A helical minibinder against a bacterial lysozyme

The binder covers the largely nonpolar face of the N-terminal helix of a bacterial lysozyme. A helix bearing polar and charged side chains borders this face on one side, and a basic helix and the hydrophobic C-terminal tail border it on the other. The binder has 66 residues, arranged as two helices joined by a loop.

Target sequence: MKVRTAAVGISIAVLALFEGYRQIDYSDPVGIPTACFGHTETASLGTQRDLAGCENLLINDVRERQTIVLKYAKVPLNDNQLAALTSFVYNVGEGAYRDSTLLKKLNAGDYEGACKELSRWVFADGQKLRGLERRRAQEMKLCLSPPLFGP

Starting binder sequence: RSRAARRRRVMRLVKAVMKFIRDMVADLNSDPDSDFDFTEEDVDQFEEFMTRVFPRLFDIDFDEDQ

Here is the predicted structure of the unmutated complex.
Amino acid sequence: MKVRTAAVGISIAVLALFEGYRQIDYSDPVGIPTACFGHTETASLGTQRDLAGCENLLINDVRERQTIVLKYAKVPLNDNQLAALTSFVYNVGEGAYRDSTLLKKLNAGDYEGACKELSRWVFADGQKLRGLERRRAQEMKLCLSPPLFGP
Amino acid sequence: RSRAARRRRVMRLVKAVMKFIRDMVADLNSDPDSDFDFTEEDVDQFEEFMTRVFPRLFDIDFDEDQ
């Protein structure tokens, strides 16, 4: 199945705004080496990266997360829905998505209900975070929006 | 095979996405408790980033067109 390139681009835009950019790999608060736009799989502390390298990591990471969204989705997704869910999976991971009420509602054909489930994912370590609330609100707005380029 | 038509389509998509992004930035900047404070320069740099990245997603080689 062909990668949904428009959806990848939308996800990249959203993720670049929320994840931030670092040219030198760093350790996140729990000690995981992290690169550029939040990439962890090949990060190591002190690795210097140029802008093109950071862009490549983001593109590949987003493509992987899009594949995960589509792996479990049993219903068609428009580019906005796919992009929003890809951004969500990038942040919360495959396991959380797979086991979510969001996915259950989606696969029952309840697109609006699934999109609204995003607003529940606002906790880290038992604490509600304003940053997550803002992020989920924008992901939900995207998920509920008409396609950016029709149909 | 029309690289020019594909490029025009990609740039229209970039414009549509940037409209959504500008609305998102306005929302985030309007929150006085927000950690986000995007300037017009930040948004312009972001549009340059999108213009560079989107064509690569569609396998368009801009380097060969220069």
């Amino acid at each position: 199945m062909k990668v949904r390139t428009a959806a990848v681009g939308i996800s990249i835009a959203v993720l670049a705004l929320f994840e931030g950019y670092r040219q030198i790999d760093y350790s996140d608060p729990v000690g995981i080496p992290t690169a550029c736009f939040g990439h962890t799989e090949t990060a190591s502390l002190g690795t210097q990266r140029d802008l093109a390298g950071c862009e490549n990591l983001l593109i590949n990471d987003v493509r992987e997360r899009q594949t995960i969204v589509l792996k479990y989705a049993k219903v068609p997704l428009n580019d906005n829905q796919l992009a929003a869910l890809t951004s969500f999976v990038y942040n919360v991971g495959e396991g959380a998505y797979r086991d979510s009420t969001l996915l259950k509602k989606l696969n029952a054909g309840d697109y609006e209900g699934a999109c609204k489930e995003l607003s529940r994912w606002v906790f880290a370590d038992g604490q509600k975070l304003r940053g997550l609330e803002r992020r989920r609100a924008q992901e939900m707005k995207l998920c509920l929006s008409p396609p950016l380029f029709g149909p | 095979r029309s690289r020019a038509a594909r490029r025009r389509r990609v740039m229209r998509l970039v414009k549509a996405v940037m409209k959504f992004i500008r609305d998102m930035v306005a929302d985030l900047n309007s929150d006085p408790d927000s950690d986000f404070d995007f300037t017009e320069e930040d948004v312009d740099q972001f549009e340059e980033f999108m213009t560079r990245v989107f064509p690569r997603l569609f396998d368009i080689d801009f380097d060969e067109d220069q």

All structures and binding effects described here are model predictions, not experimental measurements. Mutations always refer to the binder. Each design is built on and compared with the reference, the best design up to that point, which is initially the starting sequence.

1. V25S/L28H/D33Y/F49D is computed to be strongly unfavorable and yields no reliable placement of the binder. In the reference, binder Val25 and Leu28 cover target Leu17 and Phe18, Asp33 pairs with target Arg130, and Phe49 lies against target Ile12, Ala16 and Phe37. Putting polar groups on these nonpolar surfaces is a plausible cost, especially the charge at position 49.

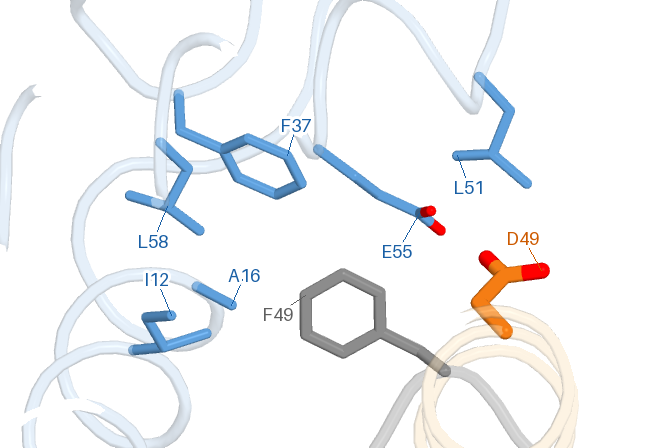
F49D laid onto the reference pose near target Ile12, Ala16 and Phe37, with the old side chain in gray, the new one in orange and target residues in blue. In every panel, a dashed line is a polar contact in that particular model; the description keeps to bonds found in a majority of the models.

2. L13F/F20L/M24I is predicted to strengthen binding and becomes the reference. In the binder's first helix, Leu13 makes no steady contact, whereas Phe13 reaches target Ala6, Gly9 and Phe149. Leu20 only grazes target Leu142 and Leu148, which Phe20 pressed against, and Ile24 keeps target Leu17 and Gln138 but leaves Phe18. The new ring, lying over small target residues, is the likeliest source of the gain.

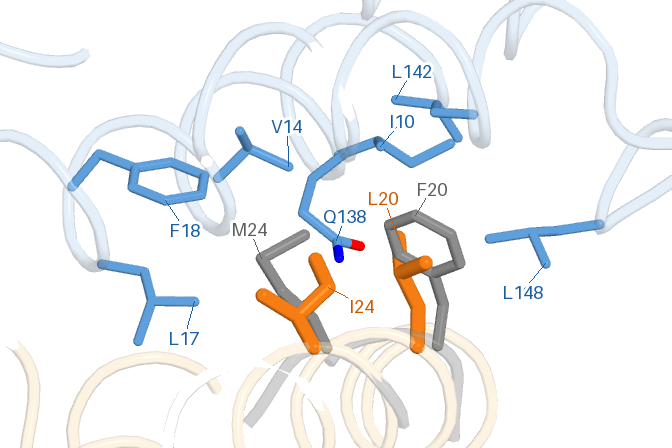
M24I and F20L with target Leu17, Phe18, Gln138, Leu142 and Leu148.

3. R12Y/I21V/D61E ranks about level with the reference, which is retained. Binder Tyr12 makes fuller contact with target Phe149 than arginine does, while the shorter Val21 loses target Leu17 and only brushes Ala13. Binder Glu61 preserves the hydrogen bond to target Thr5. The gain and loss in packing may cancel.

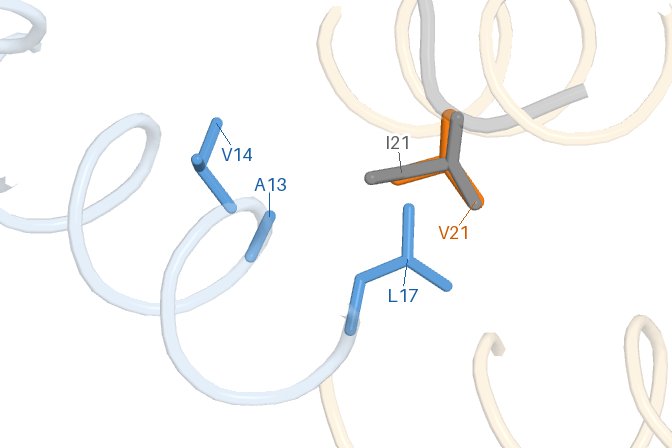
I21V with target Ala13, Val14 and Leu17.

4. D33E/F54E/F58L comes out behind in the prediction. In the binder's loop, Glu33 trades a backbone hydrogen bond with target Arg134 for a salt bridge with Arg130. In its second helix, Glu54 and Leu58 largely withdraw from target Gly9 and Thr5. A carboxylate is probably a poor substitute for a ring over the exposed helix surface at glycine.

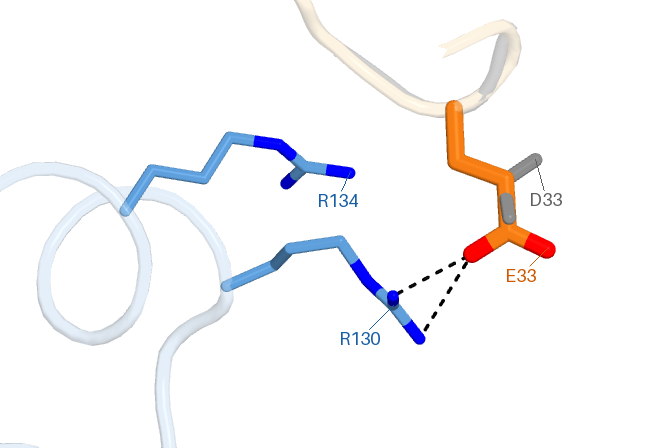
D33E with target Arg130 and Arg134.

5. R12I/L28P/F36L/D61E is expected to be a weaker binder. Binder Pro28 abandons target Phe18 and Arg134, and Leu36 moves from target Phe18 to Gly131. Ile12 has no steady partner, and Glu61 leaves target Thr5. Binder Asp37 gains a salt bridge to target Arg134 as Asp31 loses its own. Uncovering target Phe18 and placing proline in a helix are both likely costs.

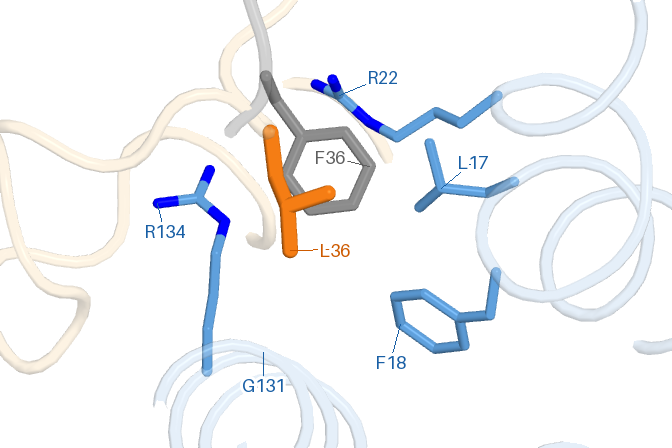
F36L with target Leu17, Phe18, Gly131 and Arg134.

6. D37H/F54Y/R56M/F58L ranks far better and is carried forward as the reference. Binder Met56 gives up arginine's salt bridge to target Glu55 and hydrogen bond to Asn56, lying instead along both residues and Ile59. Binder Tyr54 keeps target Gly9 and adds Thr5, which Leu58 now scarcely reaches. His37 gains a backbone hydrogen bond with target Tyr21. Broader packing by the second helix may outweigh the lost charge pair, although no mutation is isolated.

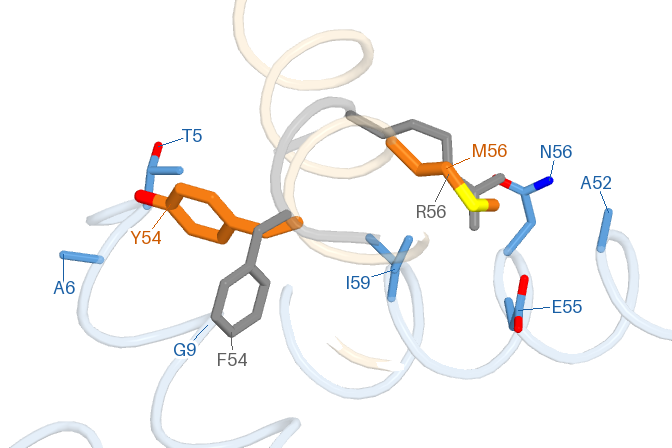
R56M and F54Y with target Thr5, Gly9, Glu55, Asn56 and Ile59.

7. D27L/R52Y/I60V/D65L is predicted to weaken binding sharply, and the complex cannot be modelled with confidence. The mutations remove binder Asp27's bonds to target Gln138 and Lys141 and Arg52's salt bridge to target Glu55. They also shorten Ile60 beside target Ile59 and Arg63 and neutralize Asp65 near target Lys2. Losing charge pairs on both flanks could explain the result.

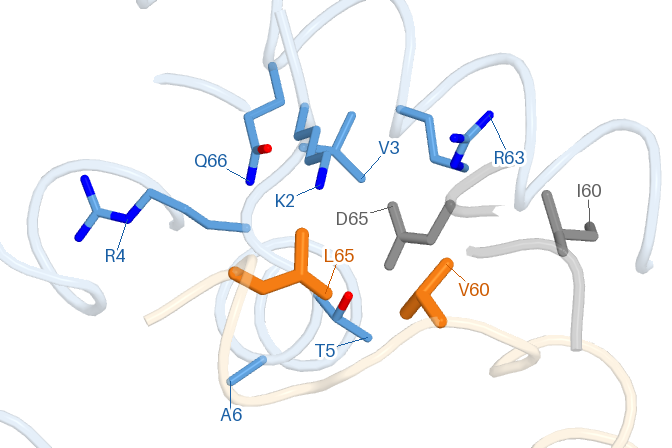
I60V and D65L laid onto the reference pose near target Lys2, Thr5 and Arg63.

8. A16G/Q45E/I60R leaves predicted binding essentially unchanged and is not kept. Binder Gly16 loosens contact with target Phe149, while Glu45 gains packing and a backbone hydrogen bond with target Tyr21. Arg60 leaves target Ile59 and hydrogen-bonds to Asn56 and Asn60, but its positive charge sits near target Arg63, perhaps offsetting those bonds.

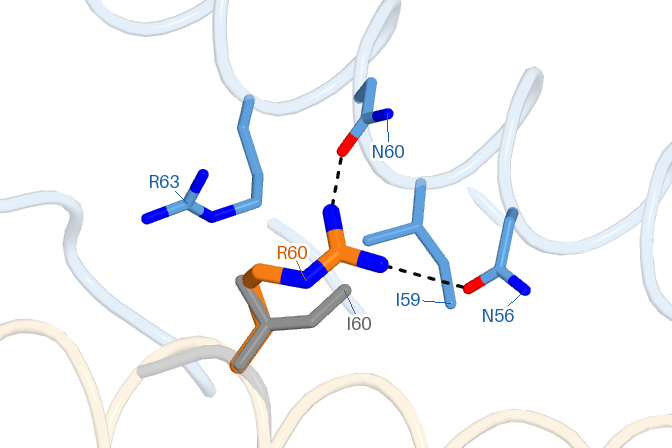
I60R with target Asn56, Ile59, Asn60 and Arg63.

9. L20F/L28F/M50W comes out far behind in the prediction. Each larger side chain finds new contact: binder Phe20 with target Val14 and Leu142, Phe28 with target Arg135, and Trp50 with target Gly9. However, the binder shifts, losing the salt bridge from its Asp27 to target Lys141 and the contact from its Ala16 to target Phe149. The combined bulk seems to displace an already close fit.

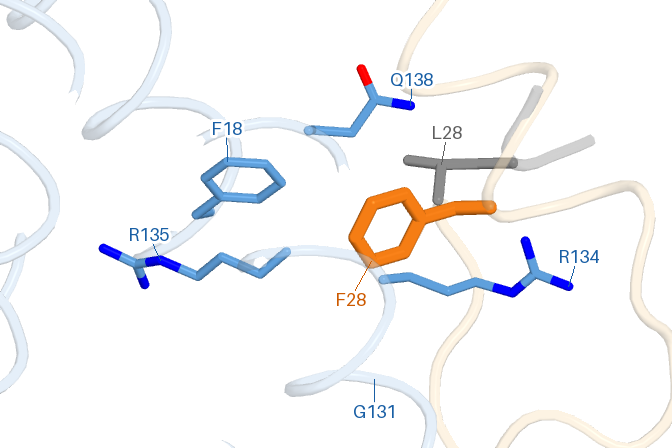
L28F with target Phe18, Arg134 and Arg135.

10. F13L/D31A/D33G/D65N is computed to be highly unfavorable. Binder Leu13 holds target Ala6 and Phe149 but no longer spans Gly9 and Ile10. Ala31 and Gly33 lose a salt bridge and a backbone hydrogen bond with target Arg134, and Asn65 loses a faint contact with target Lys2. Binder Ile21 and Val25 also leave target Leu17, suggesting that the first helix and loop loosen together.

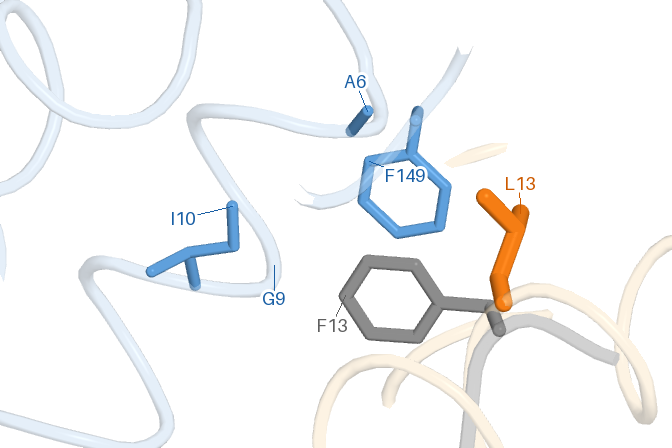
F13L with target Ala6, Gly9, Ile10 and Phe149.

11. A16Y/V17P/D35E/H37F ranks much worse. Binder Tyr16 maintains contact with target Phe149, and Glu35 bonds to the backbone of target Gly131, but Phe37 loses the hydrogen bond with target Tyr21. Pro17, like valine, touches the target only lightly. The unmutated binder Phe13 loses target Gly9, Ile10 and Phe149, possibly because proline distorts the helix one turn away.

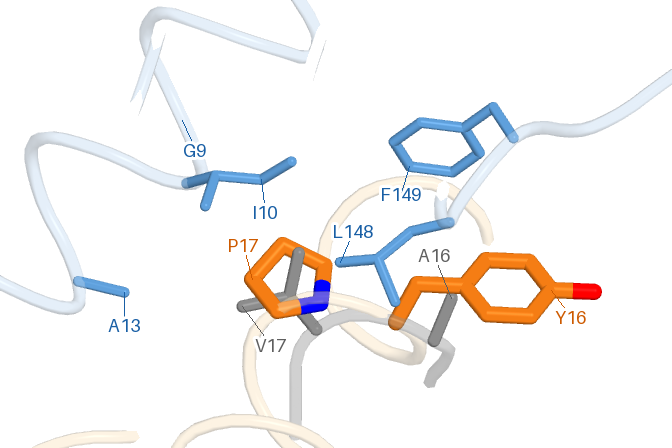
V17P and A16Y with target Gly9, Ile10, Ala13 and Phe149.

12. I21V/P32E/F38M is computed to be neutral, so the reference stands. Binder Val21 keeps target Leu17 but loses Ala13, and Met38 keeps target Leu17 but loses Tyr21, which binder Phe49 picks up. Position 32 has no steady contact before or after. These nonpolar replacements may be tolerated because target Leu17 stays covered.

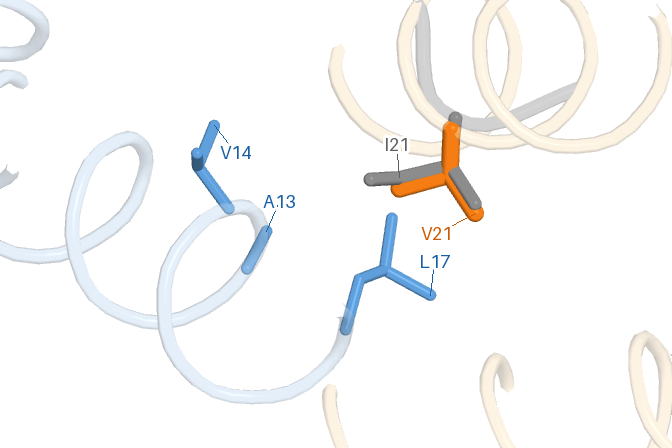
I21V with target Ala13, Val14 and Leu17.

13. F38I/E64W/D65Y is predicted to weaken binding. Binder Ile38 retains target Tyr21 but leaves Leu17, and Trp64 forfeits the salt bridge to target Arg63. Tyr65 reaches target Val3 and hydrogen-bonds to Gln66. Binder Val25 and Leu28 meanwhile lose target Leu17 and Phe18, so the new peripheral contacts apparently do not compensate for the losses.

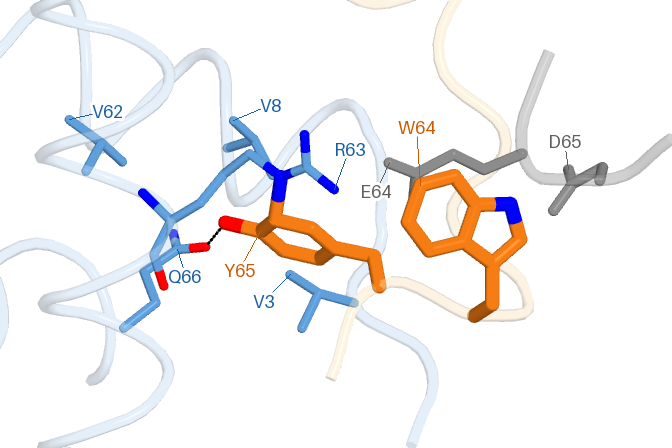
D65Y and E64W near target Val3, Arg63 and Gln66, with the old binder laid onto the new pose.

14. D23A/Q45E/D61E/D65N is expected to be a stronger binder and replaces the reference. Binder positions 23 and 45 have no steady contact in either design, and Asn65 remains marginal to target Lys2. Glu61 actually loses the hydrogen bond to target Thr5 and the salt bridge to Arg63, while binder Leu57 moves from those residues to target Ile12. The contacts do not explain the gain.

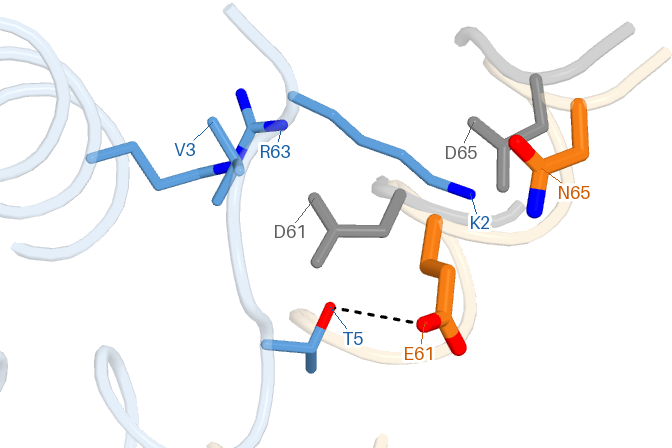
D61E and D65N with target Lys2, Thr5 and Arg63.

15. F13Y/A16G/I21V/M56L is predicted to weaken binding greatly. Binder Tyr13 loses target Gly9 and Ile10, Gly16 eases off target Phe149, and Val21 leaves target Ala13. Leu56 keeps target Ile59 but not Glu55 or Asn56. Because A16G and I21V have each appeared in neutral designs, suspicion falls on the added hydroxyl at position 13 and the branched side chain at 56.

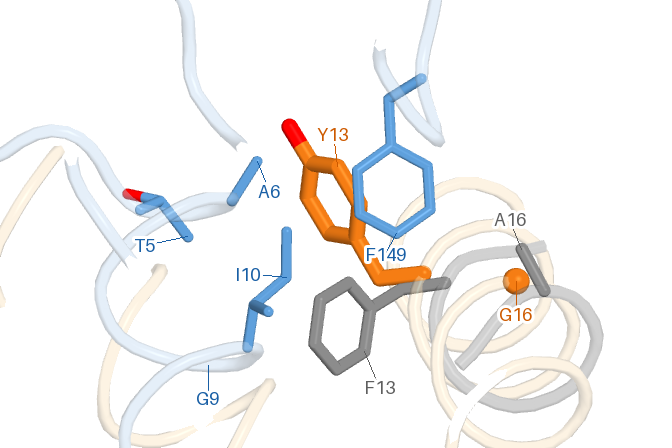
F13Y and A16G with target Ala6, Gly9, Ile10 and Phe149.

16. F13Y/D33G/T39D/Y54F also ranks far worse. Binder Tyr13 again loses target Gly9 and Ile10, this time reaching Thr5. Phe54 preserves contact with target Thr5 and Gly9, position 39 stays off the interface, and the backbone hydrogen bond at position 33 switches from target Arg130 to Arg134. The repeated displacement suggests that tyrosine fits this site poorly, though a more flexible loop may contribute.

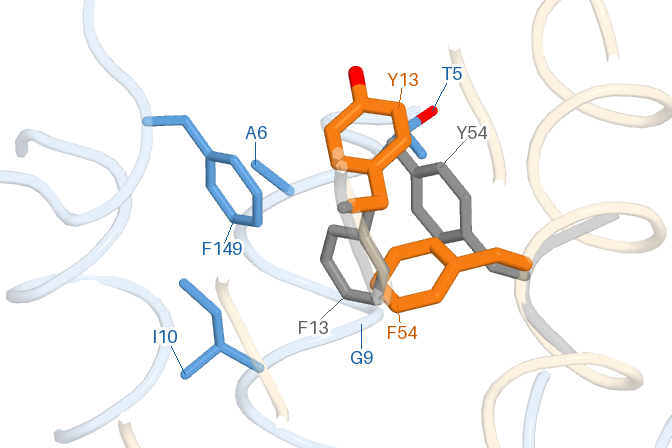
F13Y and Y54F with target Thr5, Gly9, Ile10 and Phe149.

17. V25N/F36Y/E45A/F49I is expected to be a much weaker binder. Binder Asn25 loses target Leu17, and Tyr36 leaves target Phe18 and Gly131. Ile49 moves from target Ile12 and Ala16 to Leu51 and Glu55, while Ala45 has no steady partner. Binder Leu28 also loses target Phe18, so reduced coverage of the central helix is the likely cause.

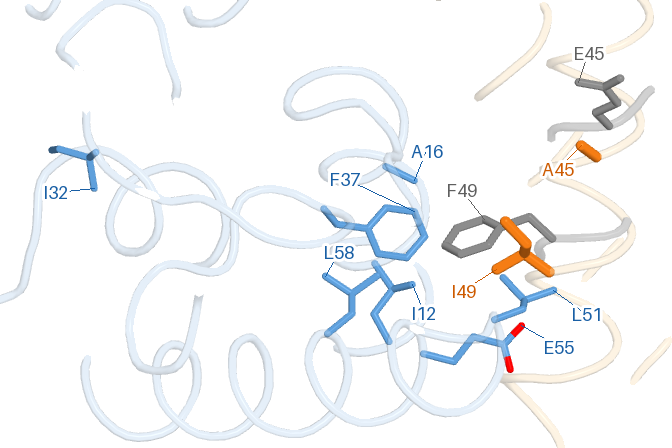
F49I and E45A with target Ile12, Ala16, Leu51 and Glu55.

18. F13A/V17P/S34T/R52S is computed to be strongly unfavorable, with no dependable binding arrangement. The design removes the binder's ring over target Gly9 and Ile10 and its salt bridge to target Glu55. It also puts proline in the first helix and adds a methyl group to binder Ser34, beside target Arg134. Any of these could contribute.

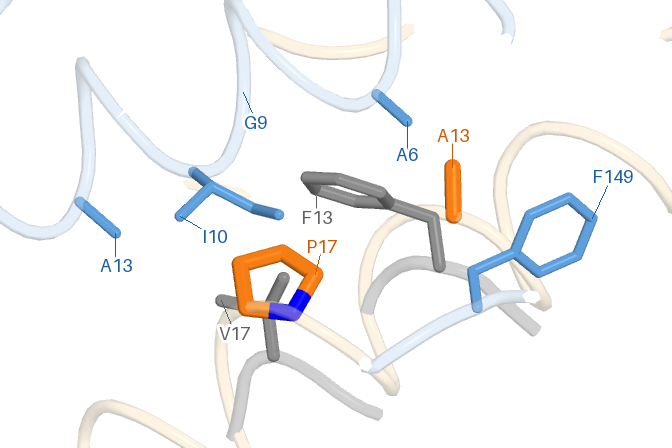
F13A and V17P with target Ala6, Gly9, Ile10, Ala13 and Phe149.

19. F13W/D35F/F49L/R52K finishes far behind in the prediction. Binder Trp13 retains target Ala6, Gly9 and Phe149 but misses Ile10, and Phe35 gains target Gly131. Leu49 moves from target Ile12 and Ala16 to Phe37 and Glu55, and Lys52 fails to sustain the salt bridge with target Glu55. Similar chemistry seems insufficient here without matching shape and reach.

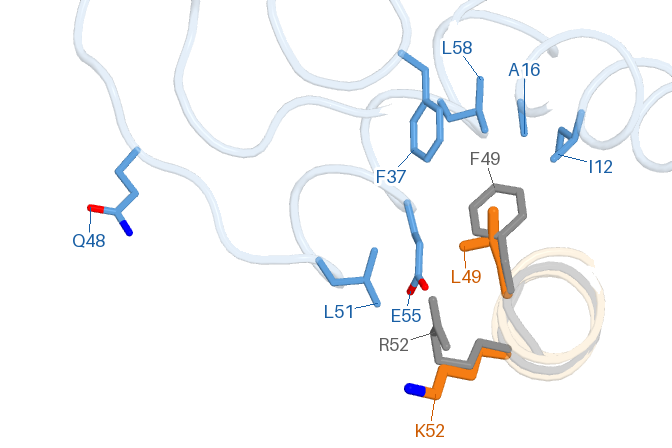
F49L and R52K with target Ile12, Ala16, Phe37 and Glu55.

Design 14 is the overall best, combining its mutations with those of designs 2 and 6. It ranks far better than the start in the prediction, and its interface is modelled with confidence.

Final binder sequence: RSRAARRRRVMRFVKAVMKLIRAIVADLNSDPDSDFHFTEEDVDEFEEFMTRVYPMLLDIEFDENQ

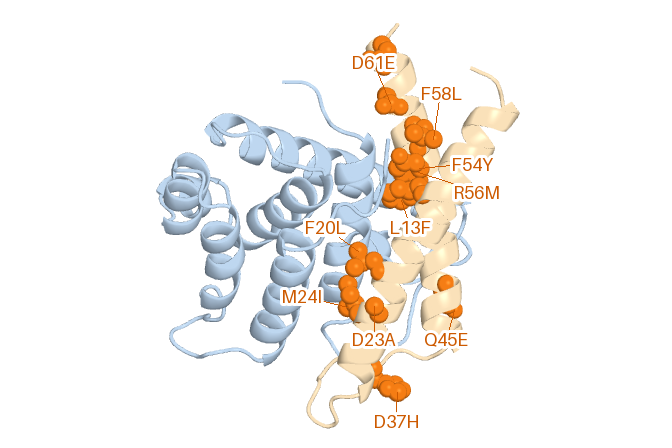
The final complex, with the target in pale blue, the binder in pale orange and side chains that differ from the start as orange spheres.

Because mutations arrive in groups, preferences at single positions remain inferences. The predictions favor continuous nonpolar coverage of the target's N-terminal helix. Binder Phe13 spans target Ala6, Gly9, Ile10 and Phe149, and Tyr54 covers target Thr5 and Gly9. Binder Phe46, Phe49, Met50, Val53 and Leu57 cover the helix's middle, while Ile21, Ile24, Val25, Leu28, Phe36 and Phe38 surround target Leu17 and Phe18. Every design that replaces Phe13 or Phe49 ranks far worse, whereas Val21 and Met38 can be tolerated.

At the edges, the predictions favor complementary charges: binder Asp27 with target Lys141, Asp31 with target Arg134, Arg52 with target Glu55, and Glu64 with target Arg63. They also favor keeping binder Asp33 in the loop and a flexible, nonpolar Met56 beside target Ile59. They disfavor proline in the first helix, polar side chains at binder positions 25, 28 and 49, and adding bulk at 20, 28 and 50 together.